Interviewer: The target is a ribonuclease P protein component from Actinomycetes: MLPRVHRMRDGEVFRQAIRRGGKGVQPDLVVHVGGPVEPADVTSVGFVVSKKVGPAHDRNLVKRRLRHLMRERIDAVPAGSRVVIRALPGSARRPAAQLAPQLDQALHTASSRVRR

The starting binder is an antibody Fv: VH: EVQLQQSGPELVQPGASVKISCKTSGYTFLNLAIHWVKQSHGKSLEWIGGIKVQFNEISYKQSFKDKATLTVDKSSSTAYMELNSLTSEDSAVYYCATNRFRYWGQGTLVTVSA VL: DILLTQSPAILSVSPGERVSFSCRASQSVGQYLHWFQQRINGSPRLLIEYASQLASGIPSRFSGSGSGTDFTLTINSVESEDIADYYCQQIYSSPYTFGSGTKLEIK

This is the structural model for those sequences.
């Protein structure tokens, strides 16, 4: 489970990551990575799981899977990054093991496009 | 399960250098930051520095900036720390740790002979 | 550098007793505080991450609380295997400093 301290709470930070961040696209998810924000070495992670993914229980399950995967990937982006993960409709049919390589590739791609 | 295997103990002369390895398994190396920690006998733990593998993004505690050099070999999933110009004050156990300090190596004893 | 002050230096208790360890930071670290156990000749073992989250595989007798500058690790019923040194660490900003430790002894 992704610790609460890494969960994104600020709507403006969320919007800046989407607008100005690097983007990585995969079949079942999209990742945005925004540049670091001083002073803490704290990466924050936000999730977008729209109704197109499915009913509420499917959306909650997908969000829980992505939070679990991100717990092990906080260091896969630059320190202090703002990470937004958007679940695409196909994600509801994917176990965590199938989402993991997509998340890894999307994080890598989005991070390589971030200005520091 | 993440595992960190460190190289064995070192007995070295003053003025020499030593390079300690930390081989990782059980996870994707590129997702990791590897941290190094010093523990002198009977003393607390002291963070030396860390390296984010994917970016070679390195930070050091200021007192170790000229003492330690952190590198990685992505092909072997191995992190390294080199300590230069050794003195008796460098005698300690050195640990690697990763995944925000959830996993630790077994430690490497470095003894700098008198 | 953020200084972490642990107190007391030594705790001596009987099996089954409740024990608490204190860690105070020289400035706020929010919830970015870890607790470790280190048995003799062992590596540090993460007990509590982010002030209050029990680490994987750690017995439920361990708990953590606090935020900002004042943090507490608690063992609600001490067992003989809990003989160890206990350290706090802040991971708010580098250098990621450790406290000086508290030794737990069993009478």
């Amino acid at each position: 489970m992704l610790p609460r301290v890494h969960r994104m709470r600020d709507g403006e930070v969320f919007r800046q990551a989407i607008r100005r961040g690097g983007k990585g696209v995969q079949p079942d998810l999209v990742v945005h990575v925004g540049g670091p924000v001083e002073p803490a070495d704290v990466t924050s992670v936000g999730f977008v799981v729209s109704k197109k993914v499915g009913p509420a229980h499917d959306r909650n399950l997908v969000k829980r899977r992505l939070r679990h995967l991100m717990r092990e990937r906080i260091d896969a982006v630059p320190a202090g990054s703002r990470v937004v993960i958007r679940a695409l409709p196909g994600s509801a049919r994917r176990p965590a093991a199938q989402l993991a390589p997509q998340l890894d590739q999307a994080l890598h791609t989005a991070s390589s496009r971030v200005r520091r | 399960e993440v595992q960190l295997q460190q190289s064995g103990p070192e007995l070295v002369q003053p003025g020499a250098s030593v390079k300690i390895s930390c081989k990782t398994s059980g996870y994707t190396f590129l997702n990791l930051a590897i941290h190094w920690v010093k523990q002198s006998h009977g003393k607390s733990l002291e963070w030396i520095g860390g390296i984010k593998v994917q970016f070679n993004e390195i930070s050091y505690k200021q007192s170790f900036k000229d003492k330690a050099t952190l590198t990685v070999d992505k092909s072997s999933s191995t992190a390294y720390m080199e300590l230069n110009s050794l003195t008796s004050e460098d005698s300690a156990v050195y640990y690697c740790a990763t995944n925000r300090f959830r996993y630790w190596g077994q430690g490497t004893l470095v003894t700098v002979s008198a | 550098d953020i200084l972490l002050t642990q107190s007391p230096a030594i705790l001596s208790v009987s099996p089954g007793e409740r024990v608490s360890f204190s860690c105070r930071a020289s400035q706020s670290v929010g919830q970015y505080l870890h607790w470790f156990q280190q048995r003799i000749n062992g590596s540090p073992r993460l007990l509590i991450e982010y002030a209050s989250q029990l680490a994987s595989g750690i017995p439920s007798r361990f708990s953590g609380s606090g935020s900002g500058t004042d943090f507490t690790l608690t063992i609600n019923s001490v067992e003989s295997e809990d003989i160890a040194d206990y350290y706090c660490q802040q991971i708010y900003s580098s250098p990621y400093t450790f406290g000086s430790g508290t030794k737990l002894e069993i009478k």

Where does it sit?

Designer: Across the target's Pro3 to His6, the Pro39 to Val42 loop, the helix and loop from Arg71 to Ala79, and the helix carrying Asp104 and His108. Binder residues are marked HC or LC, for heavy or light chain, and numbered sequentially along each; unmarked residues are the target's. Nothing is measured in a lab: structures are computed, and each effect is judged from the predicted interface.

Interviewer: The first round changes HC asparagine 99 to tyrosine, HC arginine 102 to serine, LC serine 93 to threonine and LC tyrosine 96 to lysine. The originals respectively hydrogen-bond to Glu72, lie against Arg71, graze Asp41 and hydrogen-bond to Asp41. Help, hindrance or neither?

Designer: A large predicted hindrance, leaving no reliable placement. Disturbing two hydrogen bonds may outweigh any relief from separating the arginines.

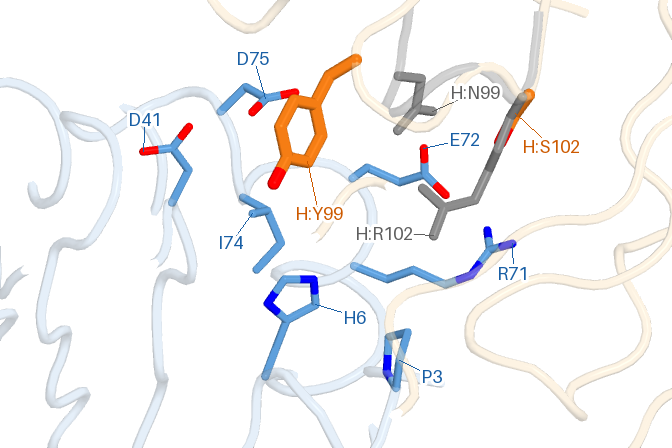
HC asparagine 99 to tyrosine and HC arginine 102 to serine, overlaid on the earlier pose near Arg71 and Glu72, with old side chains gray, new ones orange and target residues blue. In every panel, a dashed line is a polar contact in that particular model; the text goes by what most predictions agree on, which may be fewer bonds.

Interviewer: Next, HC leucine 32 to asparagine and HC phenylalanine 55 to methionine. The leucine brushes Asp75; the ring rests on Ala76, Val77, Pro78 and Ser111. True or false: predicted binding hardly changes.

Designer: False; it deteriorates sharply, and the complex becomes uncertain. Flexible methionine may replace the ring poorly, or the loop may need its leucine.

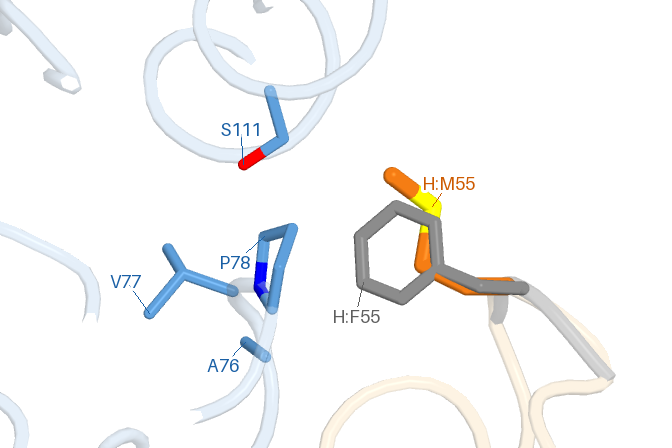
HC phenylalanine 55 to methionine, overlaid on the earlier pose beside Ala76 to Pro78.

Interviewer: Take HC arginine 102 to proline, beside Arg71, with LC tyrosine 32 to phenylalanine. That tyrosine touches Val5 and Val42 and hydrogen-bonds to Val5's backbone. Does this improve, impair or maintain binding?

Designer: It is predicted to impair it badly, with no convincing pose. Proline could distort its loop, while phenylalanine lacks the hydroxyl; either might be responsible.

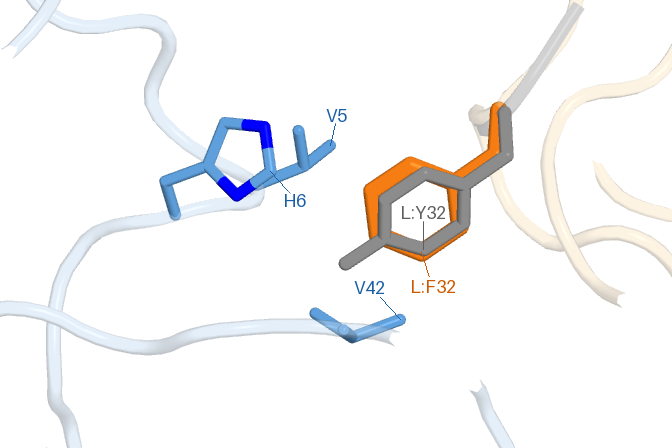
LC tyrosine 32 to phenylalanine, overlaid on the earlier pose near Val5 and Val42.

Interviewer: HC Arg100 touches Ile74 and forms a salt bridge with Asp75; LC Tyr96 bonds to Asp41. Which way do HC arginine 100 to lysine and LC tyrosine 96 to arginine move binding?

Designer: Far downward in the prediction, and no dependable pose emerges. Positive charges facing aspartates look attractive, but shape probably matters too.

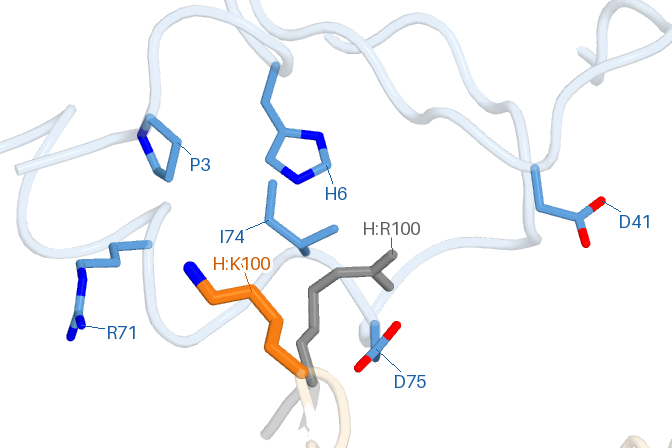
HC arginine 100 to lysine, overlaid on the earlier pose by Ile74 and Asp75.

Interviewer: Your verdict on HC arginine 100 to glutamine alone, at that same salt bridge?

Designer: A predicted help, and it becomes the working design. HC Gln100 hydrogen-bonds to Asp75, though HC Gln54 loses its bond to Ala76's backbone and LC Gln53 loosens from Pro3. A smaller, neutral amide may satisfy the aspartate without burying a positive charge.

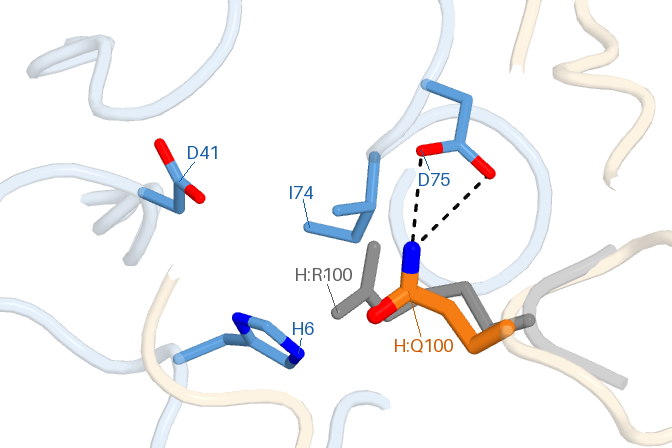
HC arginine 100 to glutamine, with Ile74 and Asp75.

Interviewer: LC Gln53 now only skims Pro3 and Arg4. True or false: LC glutamine 53 to leucine makes little difference.

Designer: True, as modelled, so the glutamine stays. Leucine finds no lasting contact, suggesting this edge position contributes little.

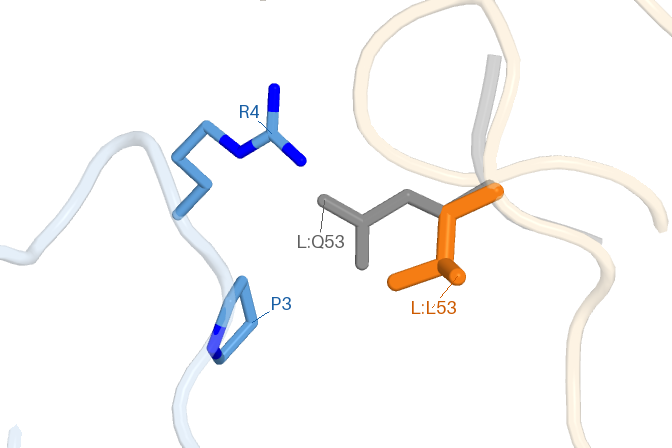
LC glutamine 53 to leucine, near Pro3 and Arg4.

Interviewer: Estimate the effect of HC tyrosine 27 to asparagine with HC glutamine 54 to leucine. The tyrosine leans on Glu72; the glutamine touches and hydrogen-bonds to His108.

Designer: Predicted binding improves, and both mutations are carried forward. HC Asn27 hydrogen-bonds to Glu72, and HC Leu54 nestles against Ala76 and His108. An amide plausibly suits the acid, and leucine the methyl group and ring, but I can't divide the credit.

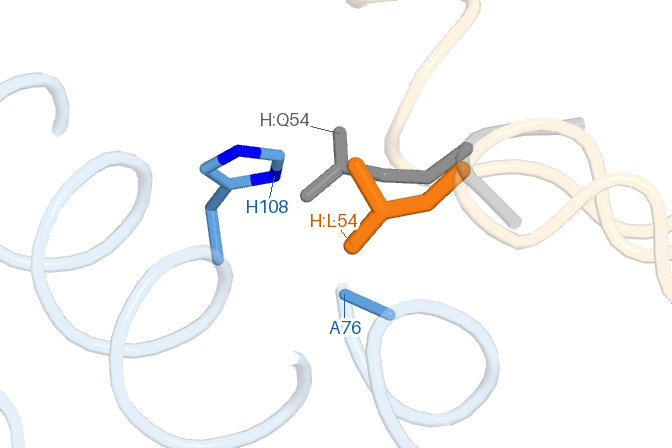
HC glutamine 54 to leucine, with Ala76 and His108.

Interviewer: Now HC asparagine 31 to glutamine, HC leucine 54 to asparagine, HC phenylalanine 55 to tyrosine and LC tyrosine 96 to histidine. HC Asn31 touches Arg73 and Ala76 and bonds to Asp104, HC Leu54 and HC Phe55 cover the patch around Ala76, and LC Tyr96 bonds to Asp41. Which direction?

Designer: Steeply downward, by prediction. The Asp104 and Asp41 bonds survive, HC Asn54 bonds to His108 and Ala76's backbone, and HC Tyr55 to Val77's backbone. Yet all three HC positions lose their packing on Ala76. The added hydrogen bonds may not repay that loss, since polar groups must shed water to form them.

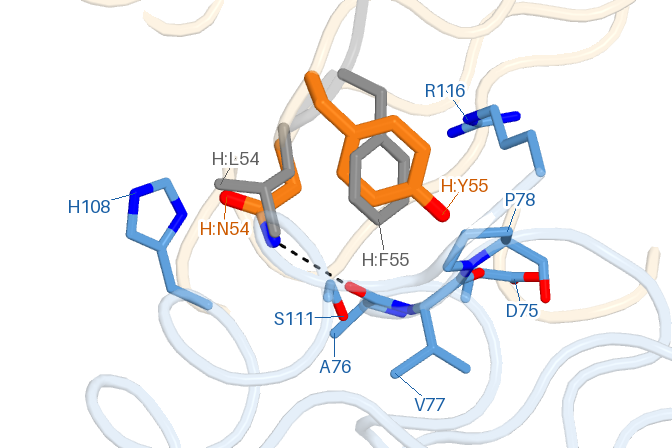
HC phenylalanine 55 to tyrosine and HC leucine 54 to asparagine, with Ala76, Val77, Pro78 and His108.

Interviewer: LC Tyr50 lies against Pro3, Val5 and His6, hydrogen-bonding to the histidine. Would LC tyrosine 50 to lysine help or hinder?

Designer: The prediction is a major hindrance, with no credible docking. A flexible, charged chain probably cannot replace a broad ring on this partly nonpolar surface.

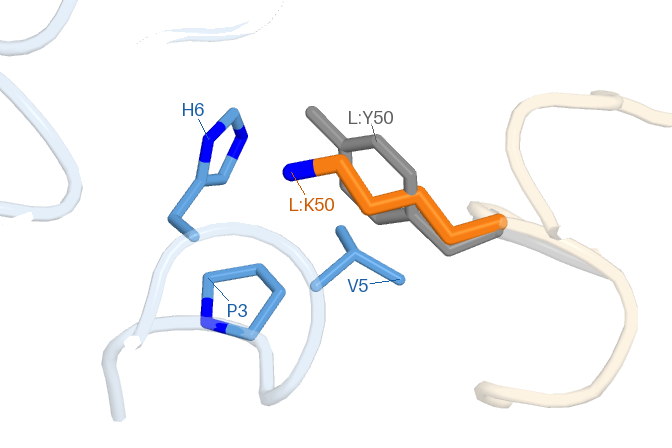
LC tyrosine 50 to lysine, overlaid on the earlier pose by Pro3, Val5 and His6.

Interviewer: Consider HC asparagine 99 to glutamine, LC glycine 30 to serine, LC glutamine 31 to aspartate and LC glutamate 49 to phenylalanine. In order, the originals bond to Glu72, make no stable contact, touch Val5 and form a salt bridge with Arg71. True or false: little changes.

Designer: False; predicted binding improves, and all four join the working design. HC Gln99 bonds to Glu72's backbone, LC Ser30 stays clear, LC Asp31 grazes Val5, and LC Phe49 settles on Pro3. Elsewhere, HC Phe55 leaves Ala76 through Pro78 and gains Ser112, while LC Tyr32 and LC Tyr96 add packing on Ala40 and Asp41 respectively. Aromatic rings pair well with proline, which may contribute, but no mutation is isolated.

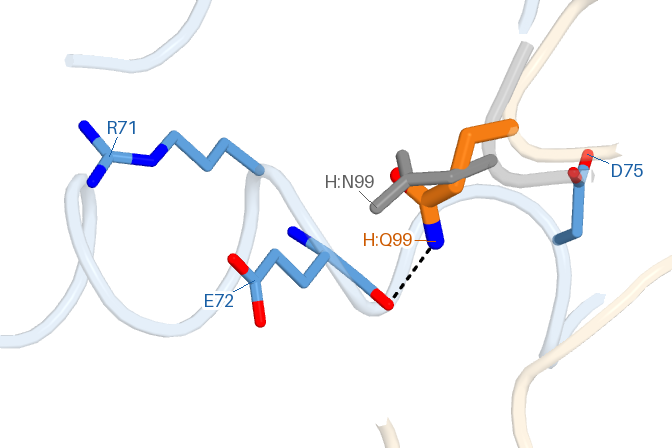
HC asparagine 99 to glutamine, with Arg71, Glu72 and Asp75.

Interviewer: What is your estimate for HC leucine 32 to lysine, where the leucine only brushes Asp75?

Designer: It likely impairs binding severely. Lysine makes no salt bridge and still only brushes Asp75. HC Leu30 and HC Asn31 lose the contacts they had by now formed with His108, and HC Phe55 loses Ser112. I infer that the leucine supports the loop that positions its neighbours.

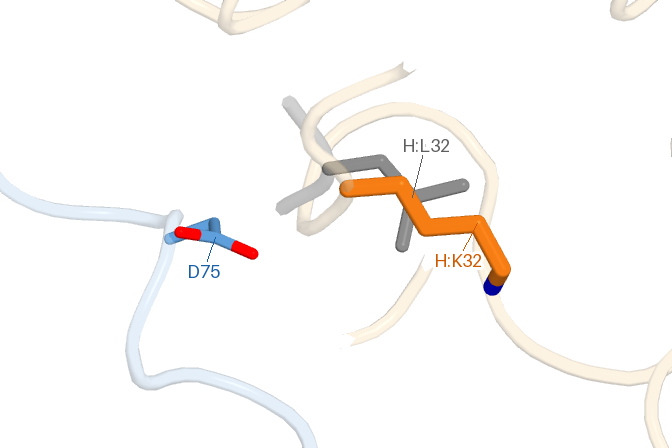
HC leucine 32 to lysine, near Asp75.

Interviewer: And HC leucine 32 to proline, at that same glancing contact: up, down or level?

Designer: Far down in the prediction, without a trustworthy pose. Proline restricts the backbone and removes its hydrogen-bond donor, so this too fits a structural role for leucine.

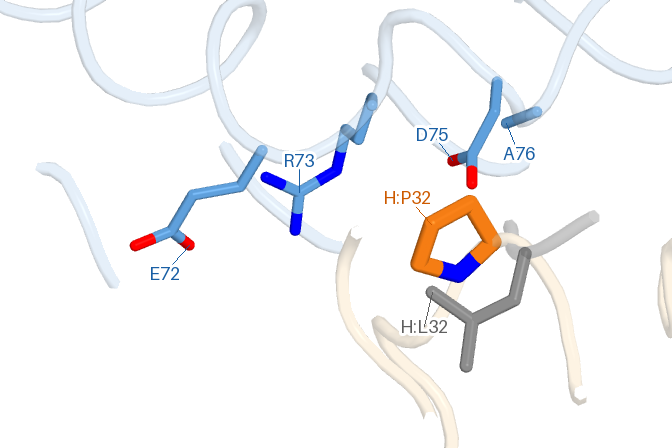
HC leucine 32 to proline, near Glu72, Arg73, Asp75 and Ala76.

Interviewer: Your verdict on HC alanine 33 to methionine, LC tyrosine 32 to phenylalanine, LC tyrosine 50 to phenylalanine and LC serine 94 to aspartate? The alanine touches Asp75, the tyrosines cover Pro3, Val5, His6, Ala40 and Val42 between them, and the serine has a backbone hydrogen bond with Asp41.

Designer: A heavy hindrance is predicted, and the placement is unresolved. Crowding at Asp75, missing hydroxyls and a negative charge beside Asp41 are all possible causes.

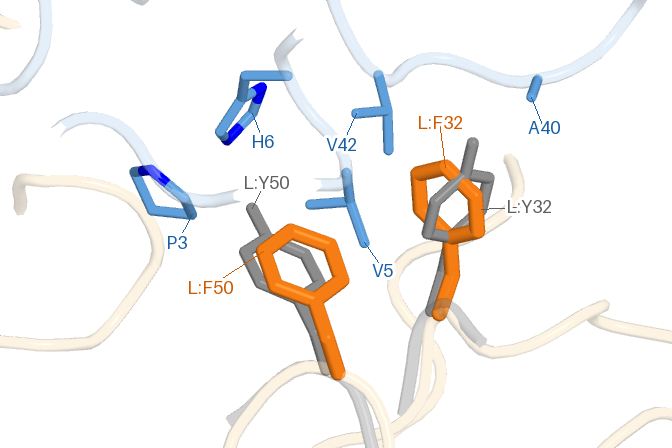
LC tyrosine 32 to phenylalanine and LC tyrosine 50 to phenylalanine, overlaid on the earlier pose near Val5, His6 and Val42.

Interviewer: True or false: HC alanine 33 to histidine, against Asp75, plus HC glutamate 57 to tyrosine, just within reach of Pro78, leaves binding much the same.

Designer: False; predicted binding deteriorates greatly, and no pose is convincing. Both larger replacements for HC Ala33 accompany losses, hinting at tight space, though neither comes alone.

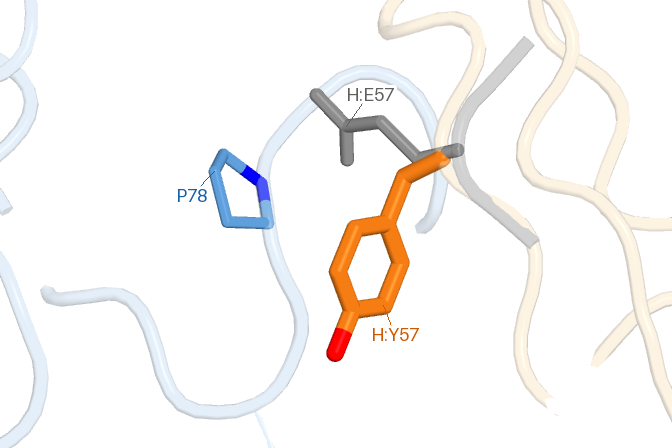
HC glutamate 57 to tyrosine, overlaid on the earlier pose near Pro78.

Interviewer: HC Lys52 forms a salt bridge with Asp75, bonds to Val77's backbone and touches Pro78 and Ala79. LC Ser93 skims Pro39 and Asp41. How would you rate HC lysine 52 to tyrosine with LC serine 93 to histidine?

Designer: Likely to impair binding greatly; the binder has no clear computed position. Tyrosine cannot reproduce lysine's charged tip and slender reach, which may explain it.

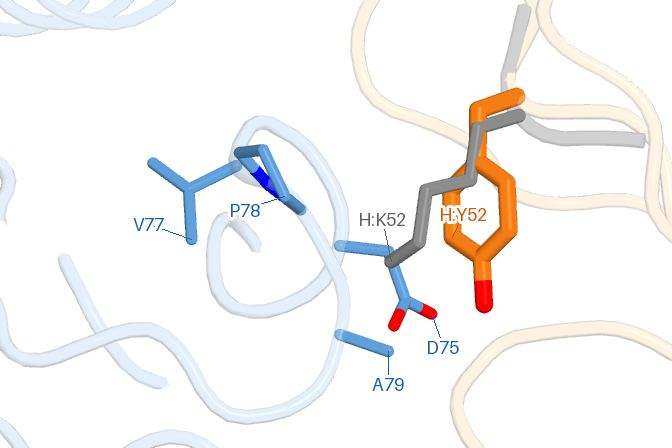
HC lysine 52 to tyrosine, overlaid on the earlier pose by Asp75 and Val77 to Ala79.

Interviewer: Which way with HC asparagine 31 to serine and LC tyrosine 50 to asparagine? HC Asn31 touches Arg73 and Ala76 and bonds to Asp104 and His108; LC Tyr50 holds Pro3, Val5 and His6.

Designer: Sharply downward, as computed. HC Ser31 touches Arg73 and bonds to Glu72's backbone, but loses Asp104 and His108, and HC Leu30 also leaves His108. LC Asn50 retains only Val5. Both replacements seem too small to span the original partners.

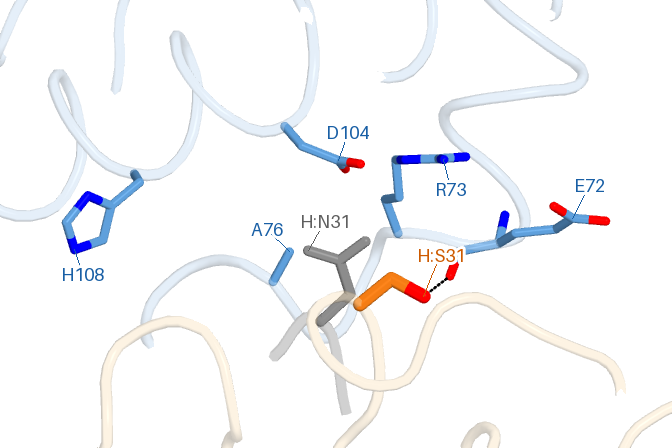
HC asparagine 31 to serine, with Glu72, Arg73, Asp104 and His108.

Interviewer: LC serine 93 to threonine and LC serine 94 to tyrosine alter the glancing contact with Pro39 and Asp41, and the residue sharing a backbone bond with Asp41. Help, hindrance or neither?

Designer: A substantial predicted hindrance. LC Thr93 gains a bond to Asp41, but positions LC 94 and LC 96 lose theirs. LC Tyr32 leaves Ala40, and HC Phe55 slips from Ser112 back to Val77 and Pro78. The added bulk probably unsettles the network around Asp41.

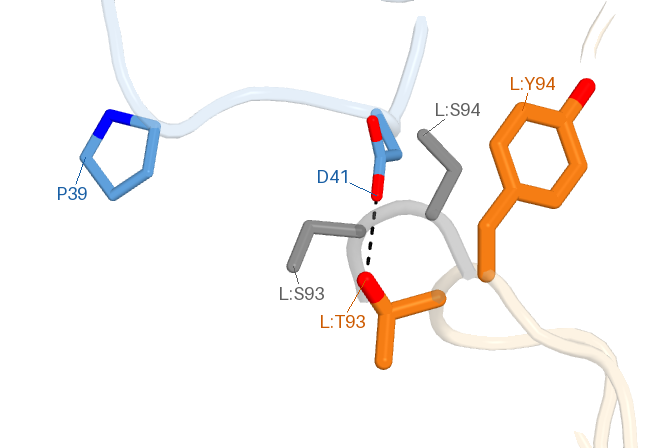
LC serine 93 to threonine and LC serine 94 to tyrosine, with Pro39 and Asp41.

Interviewer: True or false: HC lysine 52 to tyrosine, at the Asp75 salt bridge, with LC phenylalanine 49 to tryptophan, on Pro3, changes little.

Designer: False; modelled binding deteriorates markedly, and the binder sits differently. HC Tyr52 bonds to Asp41 and touches it and Ala79, while LC Trp49 has no stable partner. This again suggests the lysine anchors the pose, although tryptophan may share the blame.

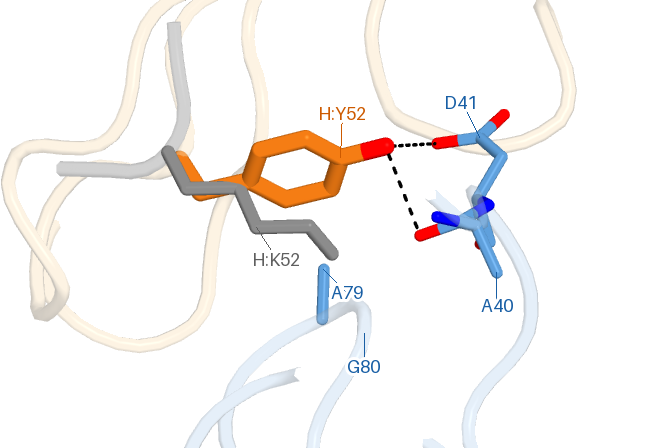
HC lysine 52 to tyrosine, with the old binder overlaid on the new pose near Asp41 and Ala79.

Interviewer: Which design comes out best overall?

Designer: The working design from round ten. It carries HC Asn27, HC Leu54, HC Gln99, HC Gln100, LC Ser30, LC Asp31 and LC Phe49. Its predicted binding is far better than the start's, though confidence in the interface is only moderate. Its sequence is: VH: EVQLQQSGPELVQPGASVKISCKTSGNTFLNLAIHWVKQSHGKSLEWIGGIKVLFNEISYKQSFKDKATLTVDKSSSTAYMELNSLTSEDSAVYYCATQQFRYWGQGTLVTVSA VL: DILLTQSPAILSVSPGERVSFSCRASQSVSDYLHWFQQRINGSPRLLIFYASQLASGIPSRFSGSGSGTDFTLTINSVESEDIADYYCQQIYSSPYTFGSGTKLEIK

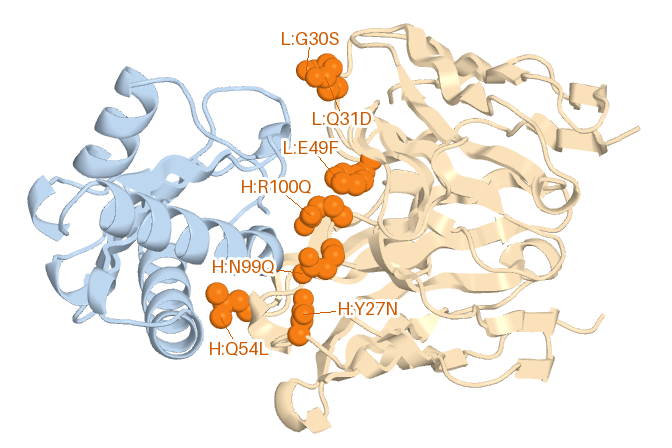
The whole final complex, with the target pale blue, the binder pale orange and side chains that differ from the start as orange spheres.

Interviewer: So what does this target want from a binder?

Designer: The predictions favor surrounding Asp75 with a lysine at HC 52, a neutral glutamine at HC 100 and a small alanine at HC 33. Nearby, they favor HC Gln99 reaching Glu72's backbone, HC Asn31 bridging Asp104 and His108, and nonpolar HC Leu54 and HC Phe55 against the His108 helix, with HC Leu32 apparently supporting its loop. The Pro3 to His6 stretch suits aromatic rings: LC Tyr32, LC Phe49 and LC Tyr50. Asp41 suits backbone bonds with LC Tyr92 and LC Ser94, plus a hydrogen bond from LC Tyr96.

They disfavor replacing HC Leu32 or LC Tyr50 and, less certainly because those mutations come in groups, adding bulk near Asp75 or Asp41, or trading nonpolar packing for extra hydrogen bonds. Here, fit appears to matter more than simply placing opposite charges together.